# Nanobody substitutions against a HIT domain-containing protein

The target is a HIT domain-containing protein from Bacteria candidate phyla.

Target sequence: MTKNDCLFCKIINNEIPNYRVYEDEEFIAFLDAFPAVEGYTLVVPKKHYRWVWDVENIGRYFEVCQKIAKHYQKVTGDDRVYSMIIGEEVPHAHIRIIPGNDESFNEKFYKFLEATQTKDMLAEDKAKEMLKKFKL

Starting nanobody (VHH), numbered sequentially along the chain: QVKLQESGGGLVQPGESLTLSCAVSVRDFSKYYLGWYRQAPGKQREMVASIMNDDFKAYLDSVKGRFTVSRDNTKNTVKLQMNSLKPEDTAIYYCNALYIGFSEAYEYWGQGTQVTVSS

A model of the two together, with the target as the first chain:
């Protein structure tokens, strides 16, 4: 067992059936078993990292994601390919690659994004306080 | 409350067969990966077989061709047909049910059933 009870480590080791769309020495990509849209894909490092931001070869990781996304643009004939990095539910770094050609999914997703926005423009005094805390 | 109940273990001679069965009390059973794991004394637990559907299965190399995993989504059961049993197959066999959703994952284990293959 790949052992910290990590579900994606089980997939990497073929303990759980999976449909691999890409694999190299450092990364694997597989289809979601219950995809919200056709082609819904997870891209994960073979080495166990907790977060995407912890991945040592993160440039190569994003190059792999780019290759997959460009291939999906060609396959679908649609330039839209969405991506999300959340990572709460399985504690193994993963990037979602989501073909953007399903309008039913897109409408629900856009409504969610709209619902999370504040209605008021960011005030100057609040912005100055944020910059003190967050500016690099 | 989720419960996994294994049955069908026992003592057999080499070359004989056993069928393990597991009743799984979950909602939306068809959305779960199901599997069988085993643990022999002094060894780490290992995957024996796993199944999502009839065309989507995985097996431990040493049991390929001898063991068959199947599921019945109307009865919420997963079965392991074990043919040509060998002494090295002696272990406690555990049923496993695994759900990986968009925002949540659940894993459940049974209590295990003993399979003993004597010489």
């Amino acid at each position: 067992m790949t052992k910290n009870d990590c579900l994606f480590c089980k997939i990497i080791n073929n303990e759980i059936p999976n449909y691999r769309v890409y694999e190299d020495e450092e990364f694997i990509a597989f289809l979601d078993a219950f995809p919200a849209v056709e082609g819904y894909t997870l891209v994960v490092p073979k080495k166990h990292y907790r977060w995407v931001w912890d991945v040592e070869n993160i440039g190569r990781y994003f190059e792999v994601c780019q290759k997959i996304a460009k291939h999906y643009q060609k396959v679908t004939g649609d330039d839209r390919v969405y991506s999300m990095i959340i990572g709460e539910e399985v504690p193994h770094a993963h990037i979602r690659i989501i073909p953007g050609n399903d309008e039913s999914f897109n409408e629900k997703f856009y409504k969610f994004l709209e619902a999370t926005q504040t209605k008021d423009m960011l005030a100057e005094d609040k912005a100055k306080e944020m910059l003190k805390k967050f500016k690099l | 409350q989720v419960k996994l109940q294994e049955s069908g273990g026992g003592l057999v001679q080499p070359g004989e067969s056993l069928t393990l069965s597991c009743a799984v009390s979950v909602r939306d059973f068809s959305k779960y990966y199901l599997g069988w794991y085993r643990q022999a004394p002094g060894k780490q637990r290992e995957m024996v077989a796993s199944i999502m559907n009839d065309d989507f299965k995985a097996y431990l190399d040493s049991v390929k061709g001898r063991f068959t995993v199947s599921r019945d989504n109307t009865k919420n059961t997963v079965k392991l047909q074990m043919n040509s049993l060998k002494p090295e197959d002696t272990a406690i066999y555990y049923c496993n049910a695994l759900y990986i959703g968009f925002s949540e994952a659940y894993e459940y284990w049974g209590q295990g059933t003993q399979v003993t293959v004597s010489s």

Every structure here, and every gain, loss or lack of change in affinity, is computed rather than measured.

## CDR3 near target L7, E89 and V90

Round 1 changes G to Y at position 101 and A to F at position 105, both in the nanobody's CDR3. Predicted affinity decreases. Originally, G101 only grazes target E89, and A105 grazes target L7, E89 and V90. The variant cannot be placed reliably on the target, so its contacts are unknown. There may be too little room for an aromatic ring, but neither substitution can be singled out.

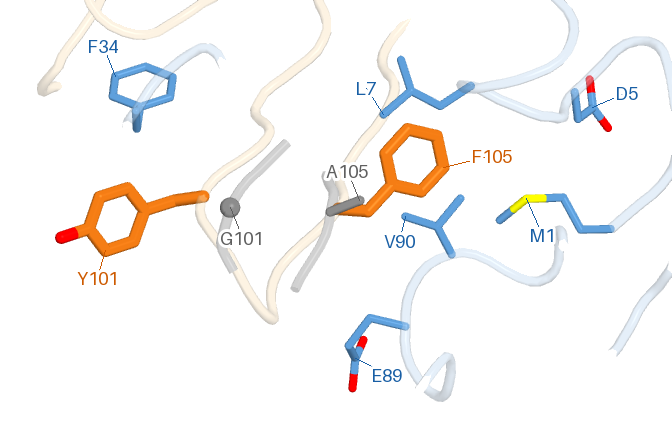
G to Y at position 101 and A to F at position 105, with old side chains gray, new ones orange, and target residues, including L7, E89 and V90, blue. Throughout, dashed lines are the polar contacts of just the one model drawn; the text goes by what most predictions agree on, which may be fewer bonds.

Round 2 returns to the starting sequence and changes A to G at position 105. This variant is predicted to bind more weakly. Alanine's light contacts with target L7, E89 and V90 give way to an uncertain binding arrangement. Glycine removes a methyl group and frees the backbone, so alanine may help hold the loop in shape.

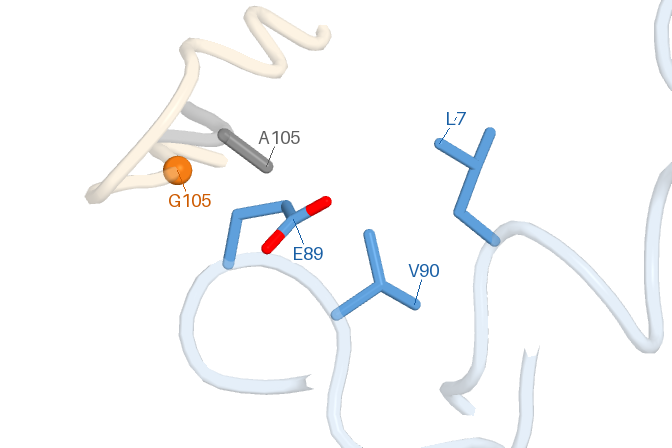
A to G at position 105, beside target L7, E89 and V90.

Round 3 pairs G to L at position 101 with S to A at position 103, and predicted affinity decreases. Both original residues only brush target E89, and the variant has no dependable model, so contacts do not explain the loss. Together with round 1, it suggests that position 101 may need glycine's small size or flexibility, though neither round isolates that position.

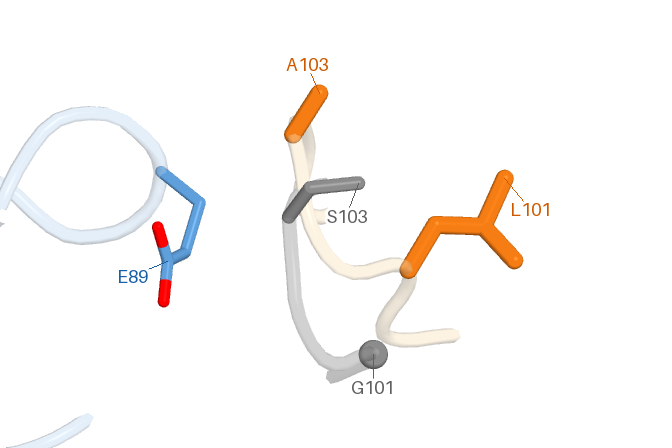
G to L at position 101 and S to A at position 103, with target E89.

## CDR1 and CDR2 around target P17

In round 4, the substitutions are Y to N at position 33, in CDR1, and F to V at position 56, in CDR2. The nanobody is predicted to bind more weakly. Y33 originally rests against target I16, P17 and A33, while F56 covers target P17, N18 and Y19. Without these rings, its placement is uncertain. Aromatic faces pack well against proline, so either substitution could remove useful packing.

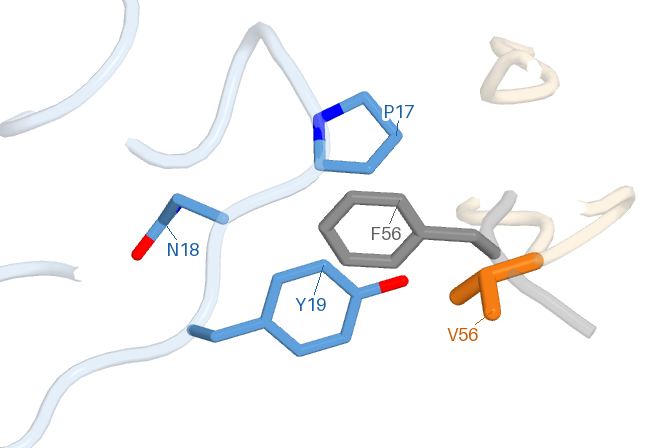
F to V at position 56, beside target P17, N18 and Y19.

Round 5 changes A to W at position 58, in CDR2. Predicted affinity decreases. Alanine sits against target P17, whereas the tryptophan variant finds no convincing fit. The large, rigid indole may be more than this site can accommodate.

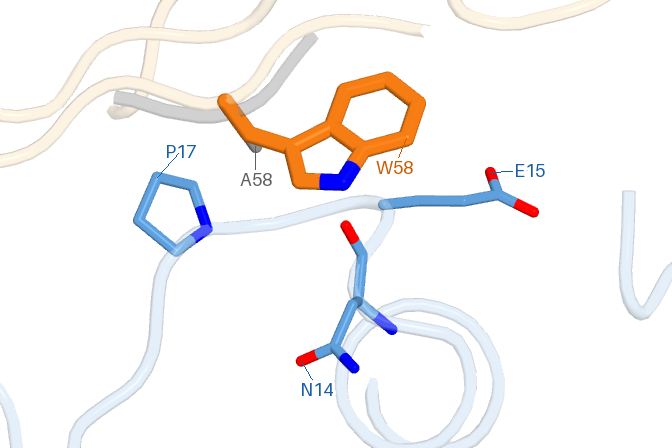
A to W at position 58, overlaid on the earlier design's pose, with target N14, E15 and P17.

With F to R at position 56, the round 6 variant is predicted to bind more weakly. The ring that lay against target P17, N18 and Y19 is gone, and no trustworthy arrangement emerges. A flexible, charged side chain is probably a poor replacement for a flat, nonpolar one here, a reading consistent with round 4. The starting sequence is still the working design.

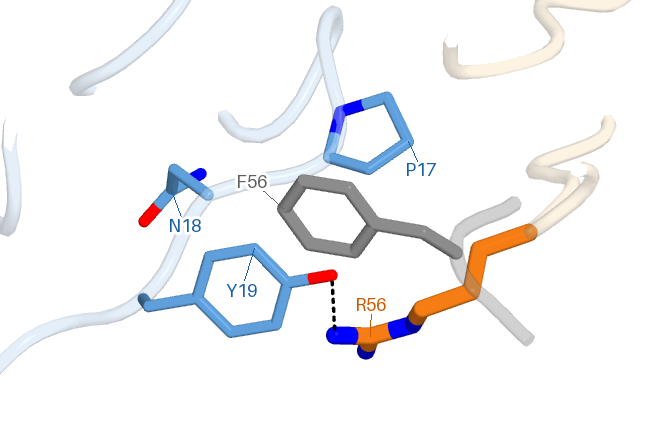
F to R at position 56, with target P17, N18 and Y19.

Round 7 changes A to L at position 58. Predicted affinity increases greatly. Where alanine reached only target P17, leucine contacts target N14, I16 and P17. It seems long enough to fill space that alanine leaves empty, without tryptophan's bulk.

The interface also shifts elsewhere. Nanobody framework residue Y37 gains a hydrogen bond to target E15, and nanobody M52 moves from target F34 to target P17 and Y19. Nanobody Y33 loses contact with target A33, as does nanobody F102 with target Y40. The L58 variant becomes the working design.

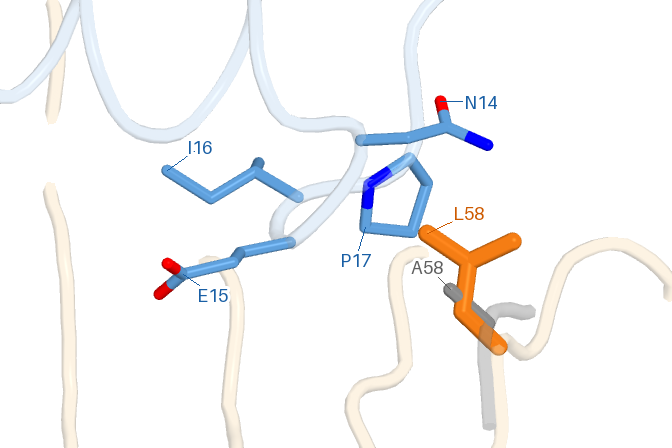
A to L at position 58, with target N14, E15, I16 and P17.

## CDR3 near target K10 and D32

Round 8 changes Y to F at position 106, and predicted affinity is essentially unchanged. Either ring makes only glancing contact with target L7, so the hydroxyl group appears to contribute little. The working design keeps Y106.

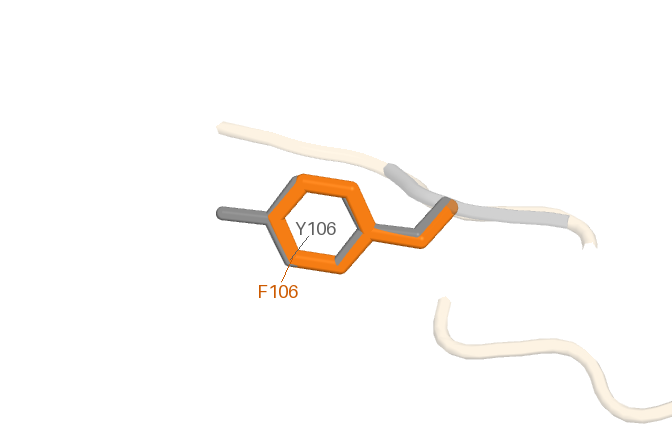
Y to F at position 106, with no target residue near enough to be drawn.

Round 9 combines S to G at position 103 with E to P at position 107. The variant is predicted to bind much more weakly. In the working design, S103 merely skims target E89, but E107 lies against target L7 and forms a salt bridge with target K10. The new complex cannot be modelled with confidence. Proline removes the negative charge and constrains the backbone, which is a plausible cause, although the added glycine may also loosen the loop.

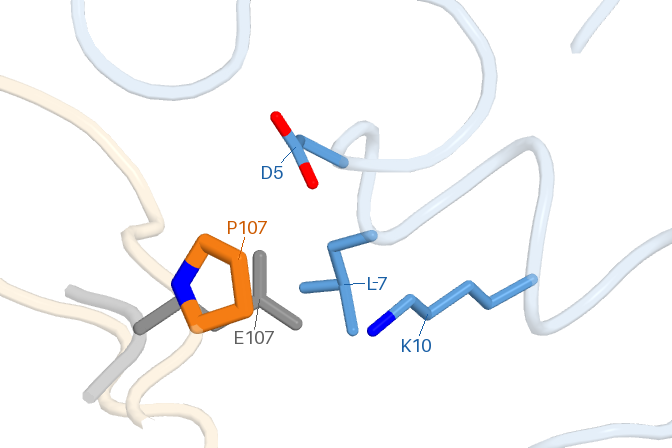
E to P at position 107, near target D5, L7 and K10.

Round 10 changes F to H at position 102, and the nanobody is predicted to bind more tightly. Phenylalanine leaned on target M84, I86 and R96. Histidine instead nestles against target D32 and Y40, making hydrogen bonds to D32 and to the backbone of target F34. It remains a flat ring but adds nitrogens that can pair with polar groups, which probably suits this partly polar site. H102 joins L58 in the working design.

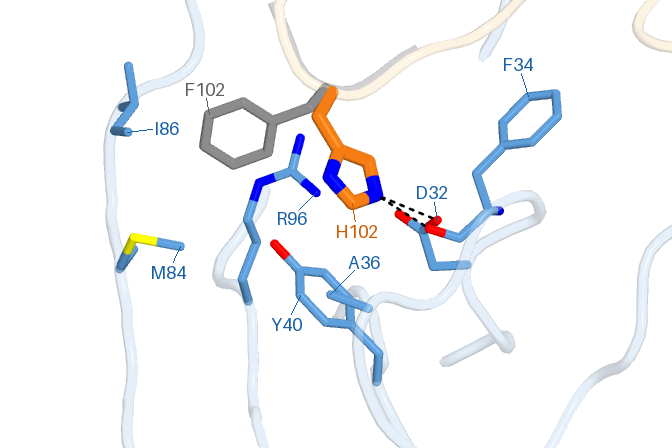
F to H at position 102, among target D32, F34, Y40, M84, I86 and R96.

## CDR2 near target Y19, and CDR3 near target E89

Round 11 changes M to A at position 52, in CDR2. Predicted affinity decreases. Methionine spans target P17 and Y19, while alanine touches only P17. The longer nonpolar side chain seems necessary to reach the tyrosine, and M52 stays.

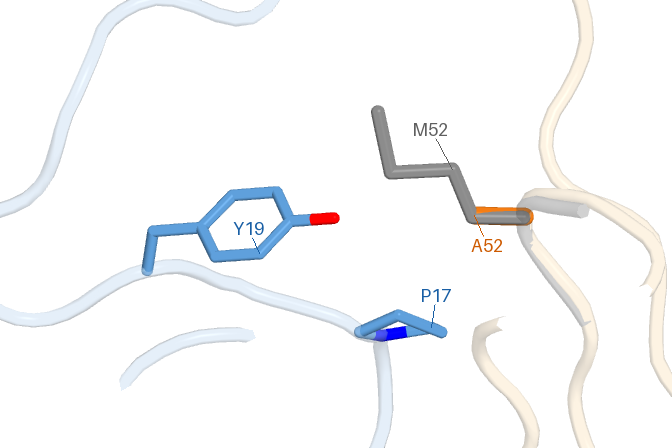
M to A at position 52, with target P17 and Y19.

In round 12, D to G at position 54, in CDR2, accompanies S to T at position 103, in CDR3. Predicted affinity stays about level. Position 54 has no consistent target contact before or after, and threonine brushes target E89 just as serine does. Nanobody M52 picks up a contact with target A33, without evident benefit. Neither substitution is carried forward.

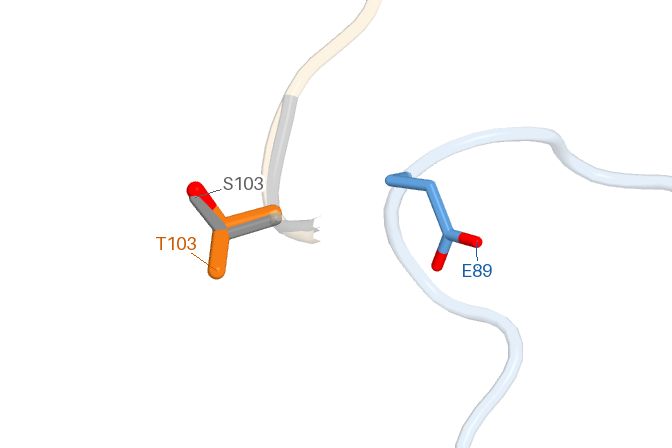
S to T at position 103, beside target E89.

## The loops around target L7, I16 and F34

Round 13 changes K to R at position 31, in CDR1, and L to A at position 98, in CDR3. This variant is predicted to bind more tightly. Arginine lies against target F34, as lysine did. Alanine gives up leucine's packing with target L7 and I16 and only grazes L7, while nearby nanobody I100 gains contact with target F8.

Arginine's flat, charged end may suit the aromatic ring, or the smaller residue at position 98 may let CDR3 settle differently. The round cannot separate these possibilities, and both substitutions enter the working design.

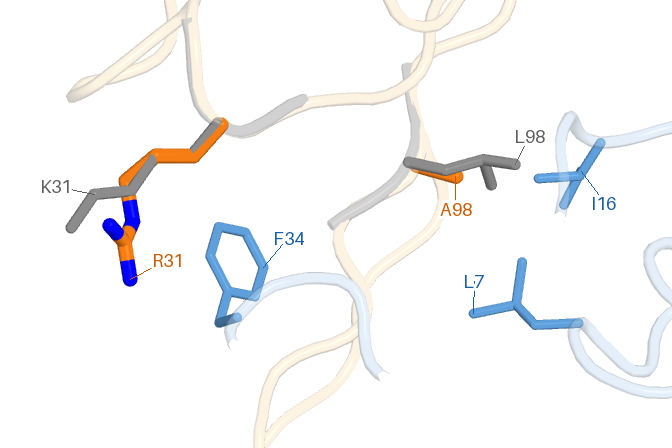
K to R at position 31 and L to A at position 98, with target L7, I16 and F34.

Round 14 brings N to L at position 53, in CDR2, and E to D at position 107, in CDR3. There is little change in predicted affinity. Position 53 loses a faint contact with target Y19. Aspartate preserves both the packing against target L7 and the salt bridge to target K10, and nanobody R45 gains a hydrogen bond to the backbone of target N4. Read alongside round 9, this suggests that charge matters more than length at position 107. The working design stays as it is.

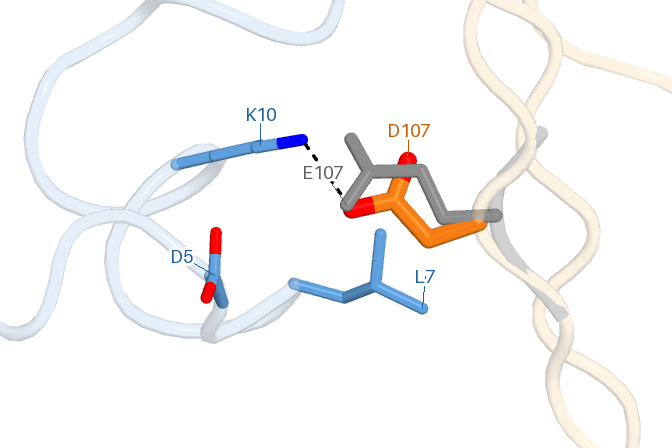
E to D at position 107, with target D5, L7 and K10.

Round 15 changes Y to F at position 33 and Y to K at position 106. The variant is predicted to bind about as tightly as the working design. F33 keeps tyrosine's contacts with target I16 and P17 and adds target A33, suggesting that the ring matters more than its hydroxyl. K106, like the tyrosine it replaces, hardly reaches target L7. Neither substitution is kept.

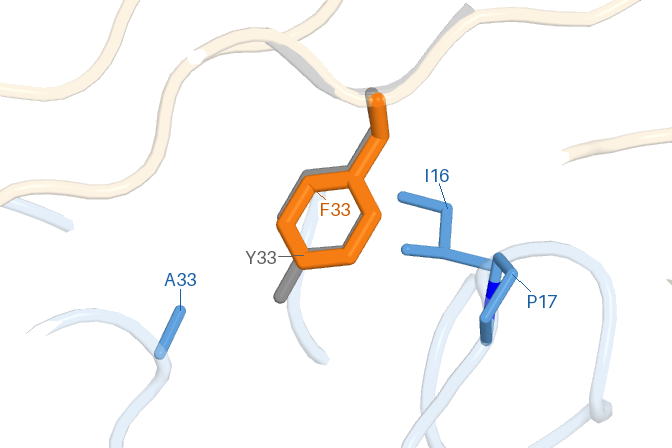
Y to F at position 33, beside target I16, P17 and A33.

## The whole interface

The best design overall carries K to R at position 31, A to L at position 58, L to A at position 98 and F to H at position 102. It is predicted to bind much more tightly than the starting nanobody, and its interface is modelled with confidence.

Final sequence: QVKLQESGGGLVQPGESLTLSCAVSVRDFSRYYLGWYRQAPGKQREMVASIMNDDFKLYLDSVKGRFTVSRDNTKNTVKLQMNSLKPEDTAIYYCNAAYIGHSEAYEYWGQGTQVTVSS

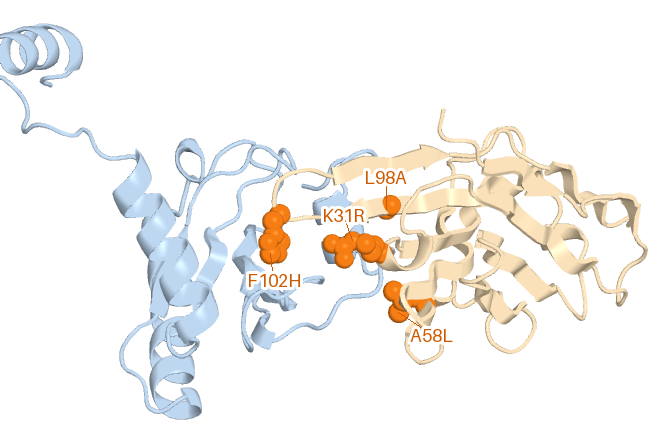
The final complex, with the target pale blue, the nanobody pale orange and the side chains that differ from the start as orange spheres.

The predictions favor a binder that surrounds target I16, P17 and Y19 with largely nonpolar side chains: aromatic rings at positions 33 and 56, methionine's reach at 52, and a medium-sized aliphatic residue, leucine, at 58. Alongside, target E15 receives hydrogen bonds from nanobody Y37 and S50 and packing from nanobody M47.

In CDR3, they favor a hydrogen-bonding ring at position 102 for target D32 and the F34 backbone, and an acidic residue at 107 for target K10. Nanobody I100 supplies nonpolar contact with target L7 and F8, while nanobody R31 and Y99 meet target F34. R31 and A98 are supported only as a pair. Positions 53, 54 and 106 appear indifferent to the substitutions tried.

The predictions argue against tryptophan at position 58, arginine at 56, alanine at 52 and glycine at 105. With less certainty, because the substitutions came in pairs, they also disfavor bulk at 101, proline at 107 and loss of the ring at 33.